Designing a Nanobody Against NusG

A phenylalanine on a strand of NusG, the bacterial transcription antitermination protein, sits at the heart of this site, ringed by nonpolar side chains of the starting nanobody. Every structure here is predicted, and every binding outcome is inferred from those predictions rather than measured.

The target sequence: MEKSWYVVHTYSGYENKVKTNLEKRVETMGMTDKIFRILVPMEEETEVKNGQKKTAMKKVFPGYVLAEMVMTDDSWYVVRNTPGVTGFVGSTAPIKTDSAAS

The starting nanobody: QVQLQESGGGLVQAGGSLRLSCTASGRTSSIVIMGWFRQAPGKDREFVAAIVLSNGSTDNAGSVKGRFTISRDNAKNTVYLQMNSLKPEDTAVYYCAAAGVQHGSIDPIRIYWGQGTQVTVSS

Here is the predicted structure of the unmutated complex.
Amino acid sequence: MEKSWYVVHTYSGYENKVKTNLEKRVETMGMTDKIFRILVPMEEETEVKNGQKKTAMKKVFPGYVLAEMVMTDDSWYVVRNTPGVTGFVGSTAPIKTDSAAS
Amino acid sequence: QVQLQESGGGLVQAGGSLRLSCTASGRTSSIVIMGWFRQAPGKDREFVAAIVLSNGSTDNAGSVKGRFTISRDNAKNTVYLQMNSLKPEDTAVYYCAAAGVQHGSIDPIRIYWGQGTQVTVSS
């Protein structure tokens, strides 16, 4: 099974809590070889304060978390049963990526 | 790169309707989520609605729930925001946004923004 990206839906406002909880569950449930990265869609936002640039990360799409993982019954179960997760978006089909280099 | 182009903004009286369109071009196959945001003068940009392109799942901000509907036409790489029962407080520049995923990248998530389209709701 190949490593791919999947969309995970959460309750709005729970994205960082889901990320933290899922990262912990990956270790405690022995999924480090199946679940690799859990990312909340964020972007840098530059503010000017007192004439100085400051940057902060801002959450863009509430209720969505992206997981880089190998999909198996066990890895699916770990993600799906993480508090705050309402499910995978769509079937368990991986996200199609634009990978011109590969 | 992905480019987003909004259209459909304008002036409308309270109680009226508008439909915004946002068409994506470029490397669109990597886009997974598209949505709408708005920014009124002197305020922070706020989330309005989002749609997941693979299955049409949607979310709306509470302030527009029941009045605005996001939809998609994947064949045209276009999402729509149908805005009904418009109020003066809906006056804002409306921005289209998209999230794309690049497999094998250290920073795999990219956020893309349109230029914005003005919506003005008069009383």

That phenylalanine, NusG's Phe61, meets the nanobody's Ile33 in CDR1, Phe37 in the framework, Ala50 in CDR2 and Ala99 in CDR3. Residues are numbered sequentially, not by an antibody scheme, and belong to the nanobody unless assigned to the target. Each step mutates the incumbent, the best design so far.

1. What happens to binding with tyrosine in place of Met34 and leucine in place of Ile109? Predicted binding stays about level, so the incumbent stands. In CDR1, either residue at 34 only grazes NusG's Phe61. In CDR3, leucine keeps isoleucine's contact with target Pro41 but gives up Leu39 and Leu66, at no evident net cost.

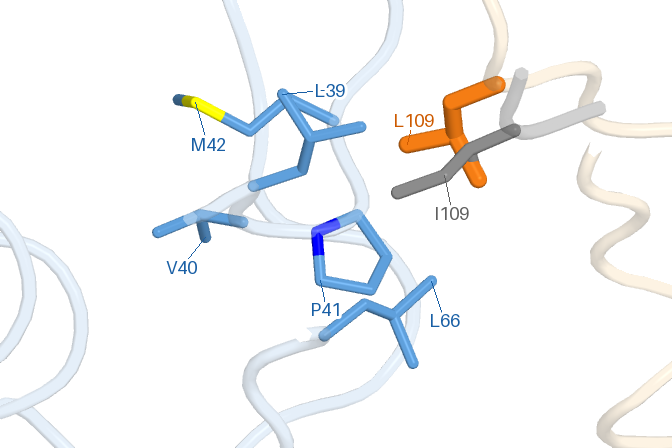
Leucine (orange) in place of Ile109 (gray), with target Leu39, Pro41 and Leu66 in blue. Throughout, dashed lines are the polar contacts of just the one model drawn; some don't hold up in repeat predictions, and the text doesn't count them.

2. Tryptophan in place of Ser29 and tyrosine in place of His103: keep or toss? Toss; predicted binding worsens. Trp29 in CDR1 rests on NusG's Thr97 and Asp98, where serine made little contact, and Tyr103 in CDR3 adds target Trp5. However, Arg27 and Val101 stop packing against that same Thr97–Asp98 stretch, so the larger rings may displace useful neighbors.

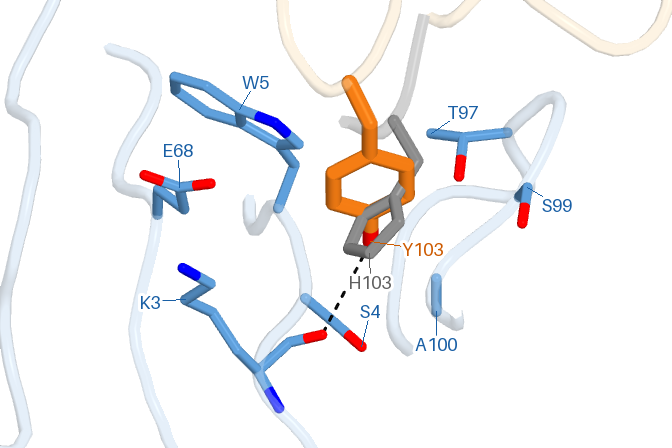
Tyrosine in place of His103, with target Trp5 and Thr97.

3. Should we expect histidine in place of Ser57 and arginine in place of Gly104 to boost binding? Yes, a boost is predicted, and both enter the incumbent. In CDR2, serine only brushed NusG's Tyr64, whereas histidine reaches target His9. Arg104 in CDR3 hardly engages and Ile106 loses a backbone hydrogen bond, making histidine the likelier, though unproven, contributor.

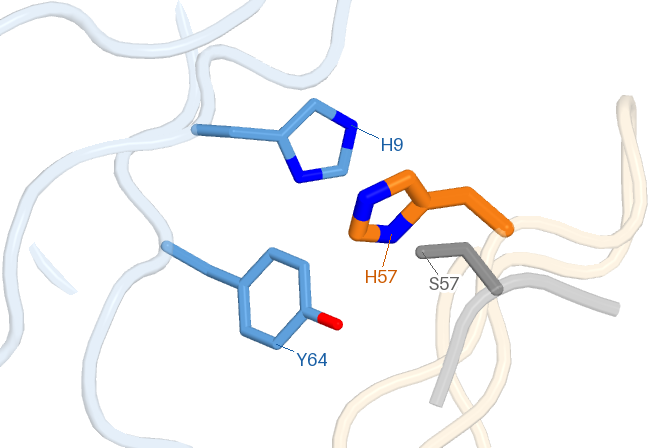
Histidine in place of Ser57, with target His9 and Tyr64.

4. Suppose we introduce arginine in place of Ser30 and glycine in place of Ala50: what happens? Predicted binding falls sharply, and neither stays. Ala50's methyl group lay against NusG's Phe61 and Tyr64, where glycine probably leaves a gap. Arg30 in CDR1 loses even serine's faint contacts, and the nanobody shifts on the target.

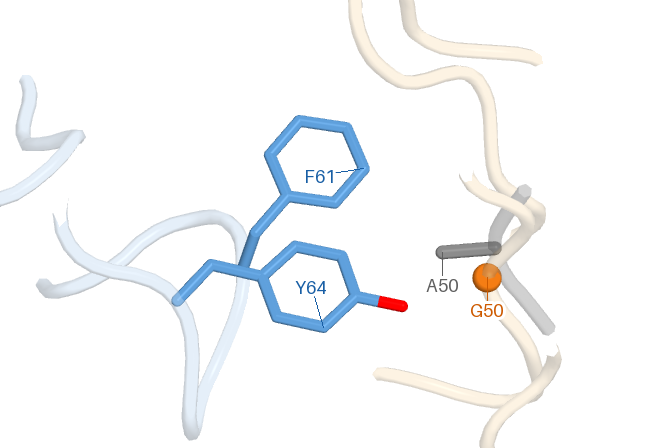
Glycine in place of Ala50, with target Phe61 and Tyr64.

5. Isoleucine in place of Ala98 and tryptophan in place of Val101, both in CDR3: keep or toss? Toss; modelled binding is far worse. Position 98 still skims NusG's Phe61. Tryptophan retains valine's contact with target Trp5 and adds Ile95 and Thr97, but Ile109 leaves target Leu39. The extra bulk may unseat the loop.

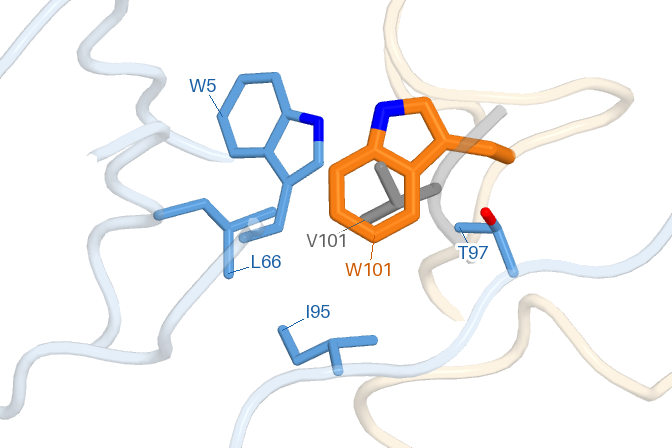
Tryptophan in place of Val101, with target Trp5, Ile95 and Thr97.

6. Should glycine in place of Ala98 and serine in place of Ala99 boost binding? No, expect a decline, so both alanines stay. Their contacts with NusG's Phe61 look much the same after mutation, although Val32 loses target Leu66. A hydroxyl may suit this nonpolar patch poorly, and glycine may loosen the base of CDR3.

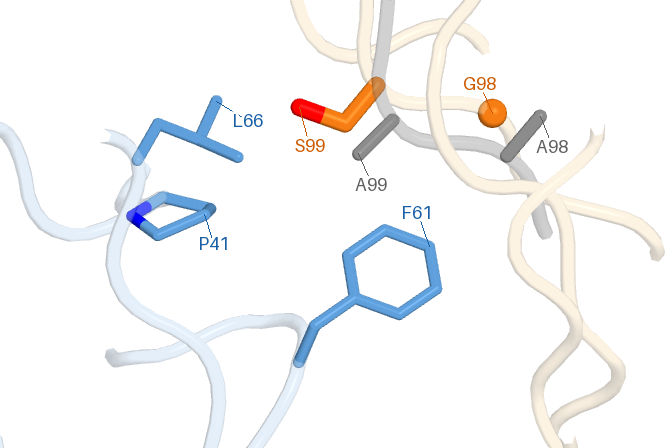
Serine in place of Ala99 and glycine in place of Ala98, with target Phe61 and Leu66.

7. What follows from alanine in place of Ser105 and methionine in place of Ile109? Predicted binding increases, and both CDR3 mutations are carried forward. Alanine preserves the backbone hydrogen bond to NusG's Arg37. Methionine adds target Val40 to Leu39, Pro41 and Leu66, perhaps because its flexible chain follows this hydrophobic surface. Ser54 and His57 also gain hydrogen bonds, so the credit is uncertain.

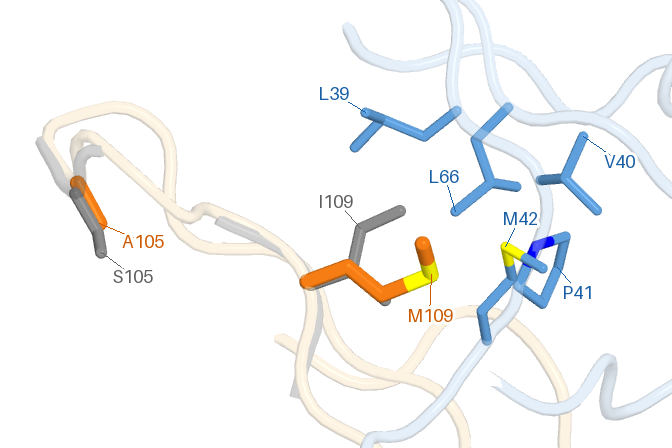
Methionine in place of Ile109 and alanine in place of Ser105, with target Leu39, Val40 and Pro41.

8. Leucine in place of Ile106 and valine in place of Pro108: keep or toss? Toss; predicted binding worsens greatly. Position 106 remains marginal, but proline nestled against NusG's Trp5, Arg37 and Leu39, of which valine merely grazes the last. The nanobody moves, suggesting that proline's rigid ring both fills this spot and shapes CDR3.

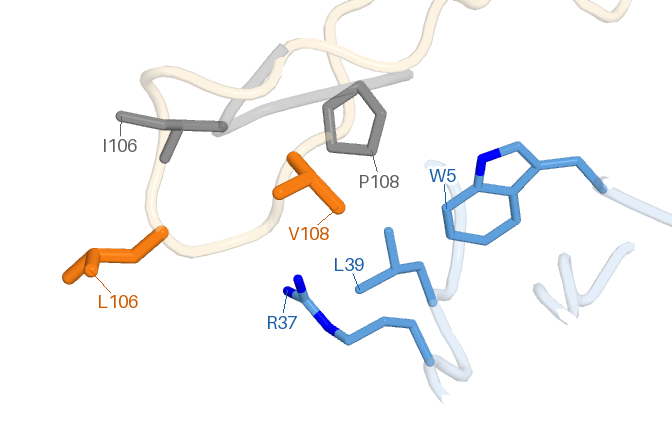
Valine in place of Pro108 and leucine in place of Ile106, with target Trp5, Arg37 and Leu39.

9. Is a boost likely from histidine in place of Ser54 and arginine in place of Asn55? No, a decline is predicted, and the incumbent holds. The original CDR2 pair hydrogen-bonded to NusG's backbone at Ser91 and Val89. Histidine finds no stable partner, while arginine lies against target Val89 and Gly90 without that bond. Short polar side chains apparently fit better.

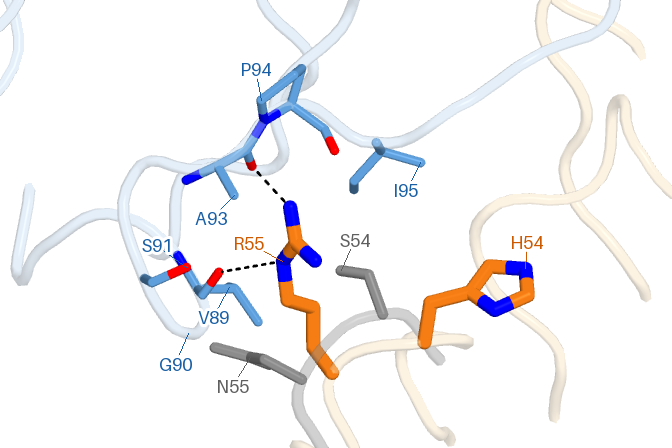
Arginine in place of Asn55 and histidine in place of Ser54, with target Val89, Gly90 and Ser91.

10. How does binding respond to leucine in place of Gly35 and isoleucine in place of Pro108? It is predicted to drop steeply, and both are discarded. Leu35 in CDR1 presses on NusG's Phe61, which glycine scarcely reached, but the nanobody shifts and Ile33 loses that ring. Ile108 abandons proline's partners and just brushes target Met57. Either mutation could be responsible.

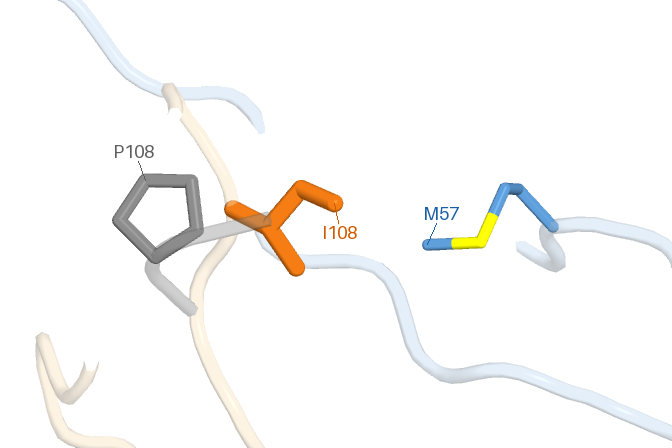
Isoleucine in place of Pro108, with target Met57 and the old binder overlaid on the new pose.

11. Serine in place of Gly35 and isoleucine in place of Val101: keep or toss? Toss; computed binding is much weaker. Ile101 extends beyond NusG's Trp5 to its Leu66 and Thr97. Ser35 now meets target Phe61, but Phe37 and Ala50 lose it, hinting that even a small side chain here crowds the ring's other partners.

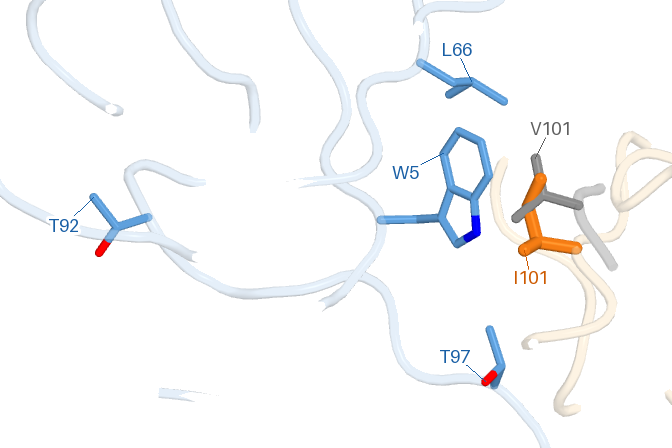
Isoleucine in place of Val101, with target Trp5, Leu66 and Thr97.

12. Should we expect a boost from aspartate in place of Asn55 and tyrosine in place of Ala97? No, expect a large decline; neither is kept. Residue 55's hydrogen bond moves along NusG's backbone from Val89 to Gly90. At the base of CDR3, where alanine made little contact, tyrosine bonds to target Val60. The nanobody repositions and Phe37 loses target Phe61, possibly through crowding.

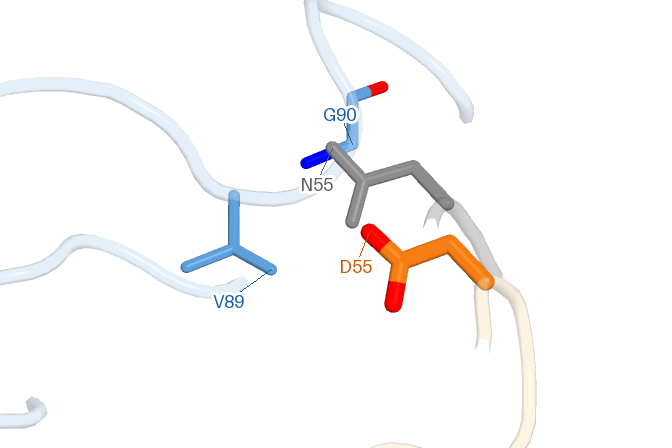
Aspartate in place of Asn55, with target Val89 and Gly90.

13. What happens with threonine in place of Gln102 and tyrosine in place of Arg104? Predicted binding increases, and this becomes the incumbent. Both CDR3 positions were largely idle; now Thr102's backbone hydrogen-bonds to NusG's Trp5, while Tyr104 grazes its Arg37. Val32 and Ile33 gain target Val7, though Met109 loses target Leu39. Together the mutations may seat the loops better.

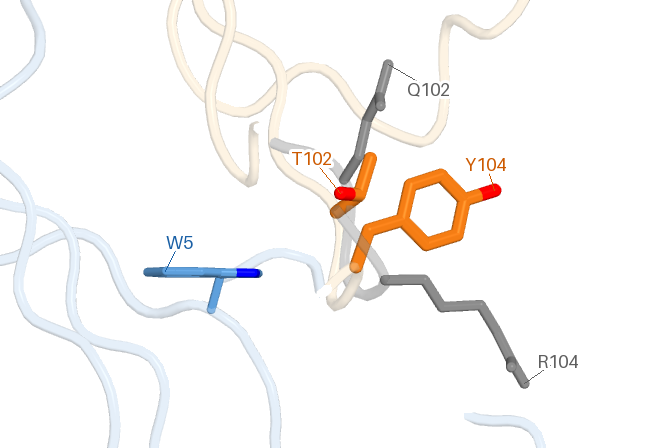
Tyrosine in place of Arg104 and threonine in place of Gln102, with target Trp5.

14. Threonine in place of Val52 and aspartate in place of Asn55: keep or toss? Toss; predicted binding suffers badly. Valine touched NusG's Val7, Tyr64 and Val89, whereas threonine retains only the tyrosine. Aspartate loses the bond to target Val89, and His57 lets go of target Tyr64. Added polarity and charge in CDR2 probably suit this hydrophobic patch poorly.

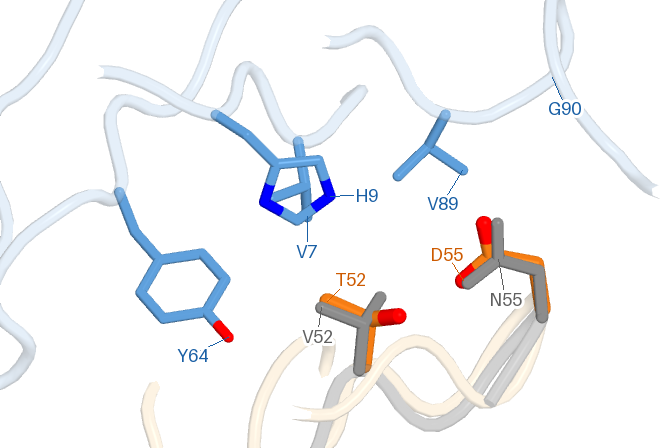
Threonine in place of Val52 and aspartate in place of Asn55, with target Val7, Tyr64 and Val89.

15. Should aspartate in place of Asn55 and asparagine in place of Thr58 strengthen binding? No, expect a decline, leaving the incumbent unchanged. Either residue at 58 only skims NusG's Tyr64. Asp55 still touches target Val89 but lacks the hydrogen bond to its backbone, plausibly because a carboxylate cannot donate one as asparagine's amide can.

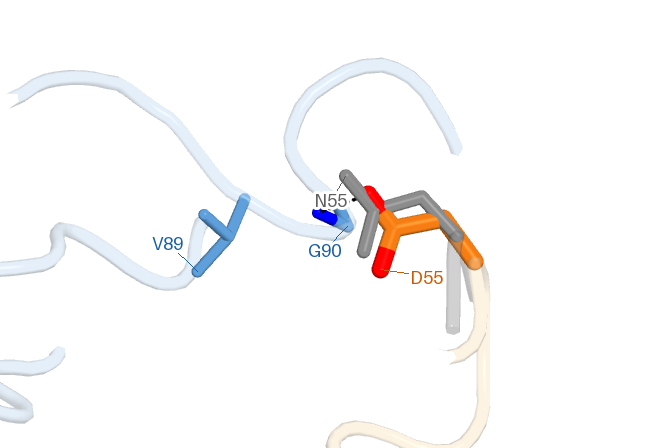
Aspartate in place of Asn55, with target Val89 and Gly90.

16. Suppose we introduce isoleucine in place of Val32 and aspartate in place of Thr102: what happens? Modelled binding decreases sharply, and both are dropped. In CDR1, isoleucine trades NusG's Val7 for its Trp5, while Asp102 loses the bond to that tryptophan and disengages. CDR2 sheds contacts too, suggesting that the disturbance spreads.

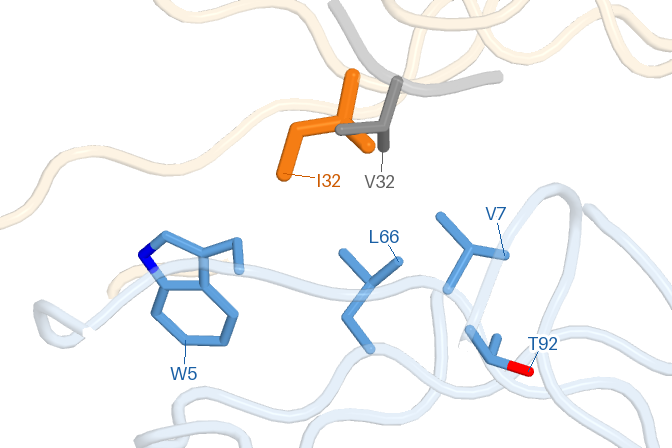
Isoleucine in place of Val32, with target Trp5, Val7 and Leu66.

17. Serine in place of His57 and glutamine in place of Thr102: keep or toss? Toss; restoring these starting residues makes predicted binding far worse. Histidine lay against NusG's His9, Tyr64 and Val89 and hydrogen-bonded to the tyrosine; serine seems too short to do so. Glutamine loses the bond to target Trp5. The pair matters, but their shares remain unresolved.

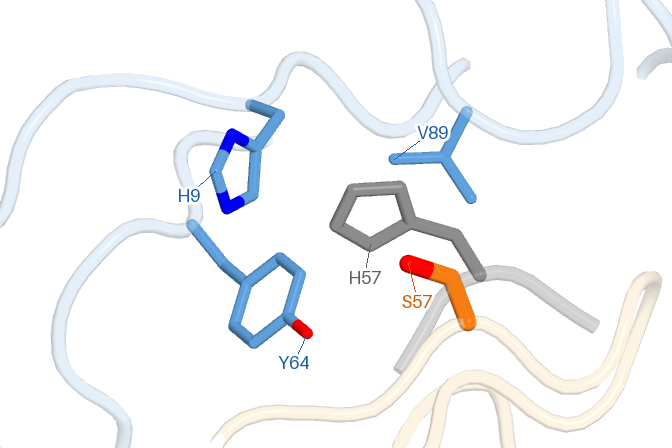
Serine in place of His57, with target His9, Tyr64 and Val89.

18. Is a boost likely from serine in place of Ala99 and phenylalanine in place of Tyr104? No, a steep decline is predicted, so neither stays. Residue 99 still meets NusG's Phe61 and residue 104 remains peripheral, so their own contacts do not explain the loss. Farther away, Val32 and Ile33 both leave target Val7.

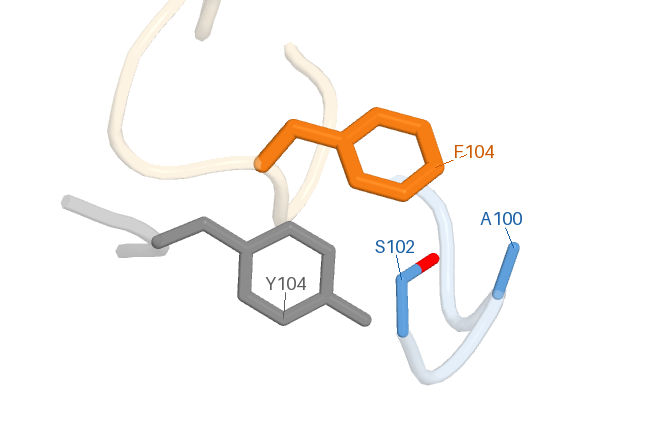
Phenylalanine in place of Tyr104, with target Ala100 and Ser102.

19. What happens with aspartate in place of both Gly35 and Thr102? Predicted binding falls greatly, and the incumbent remains. The nanobody cannot be placed reliably, so its new contacts are unknown. Gly35 lay beside NusG's Phe61 and Thr102 bonded to its Trp5; burying charge near either ring is probably costly.

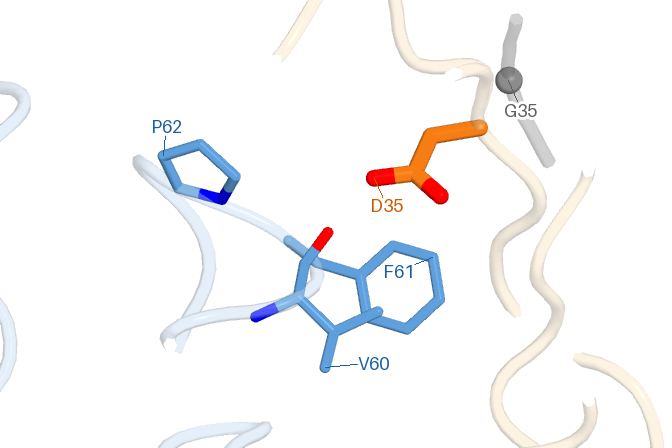
Aspartate in place of Gly35, with target Val60, Phe61 and Pro62.

The best design overall comes from step 13: QVQLQESGGGLVQAGGSLRLSCTASGRTSSIVIMGWFRQAPGKDREFVAAIVLSNGHTDNAGSVKGRFTISRDNAKNTVYLQMNSLKPEDTAVYYCAAAGVTHYAIDPMRIYWGQGTQVTVSS

It carries His57, Thr102, Tyr104, Ala105 and Met109, has a confidently modelled interface, and is predicted to bind far better than the start.

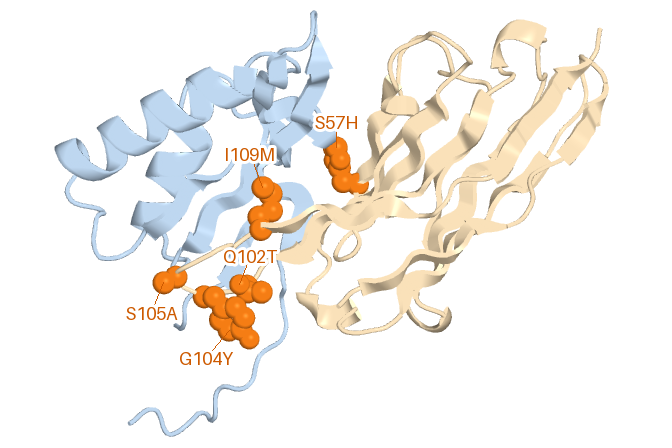
The final complex, with NusG pale blue, the nanobody pale orange and side chains that differ from the start as orange spheres.

The predictions favor a close, nonpolar fit around NusG's Phe61 and Tyr64, supplied by the nanobody's Ile33, Phe37, Ala50, Val52 and Ala99, with Gly35 leaving room and Val32 covering target Val7. In CDR2, they favor short polar residues at 54 and 55 that bond to the target backbone, and a histidine at 57 that both packs and hydrogen-bonds. In CDR3, they favor compact Val101 and rigid Pro108 against target Trp5, backbone hydrogen bonds from Thr102 and Ala105, and flexible, hydrophobic Met109 beside target Pro41. Framework Arg45 and Trp113, never varied, engage target Glu43.

Because mutations came in pairs, individual cautions are inferences. Still, the predictions argue against any of the tested side chains at 35, aspartate at 55 or 102, hydroxyls at 52 or 99, extra bulk at 101, and removing Ala50's methyl or Pro108's ring. They favor new contacts that leave the packing around NusG's aromatic residues intact.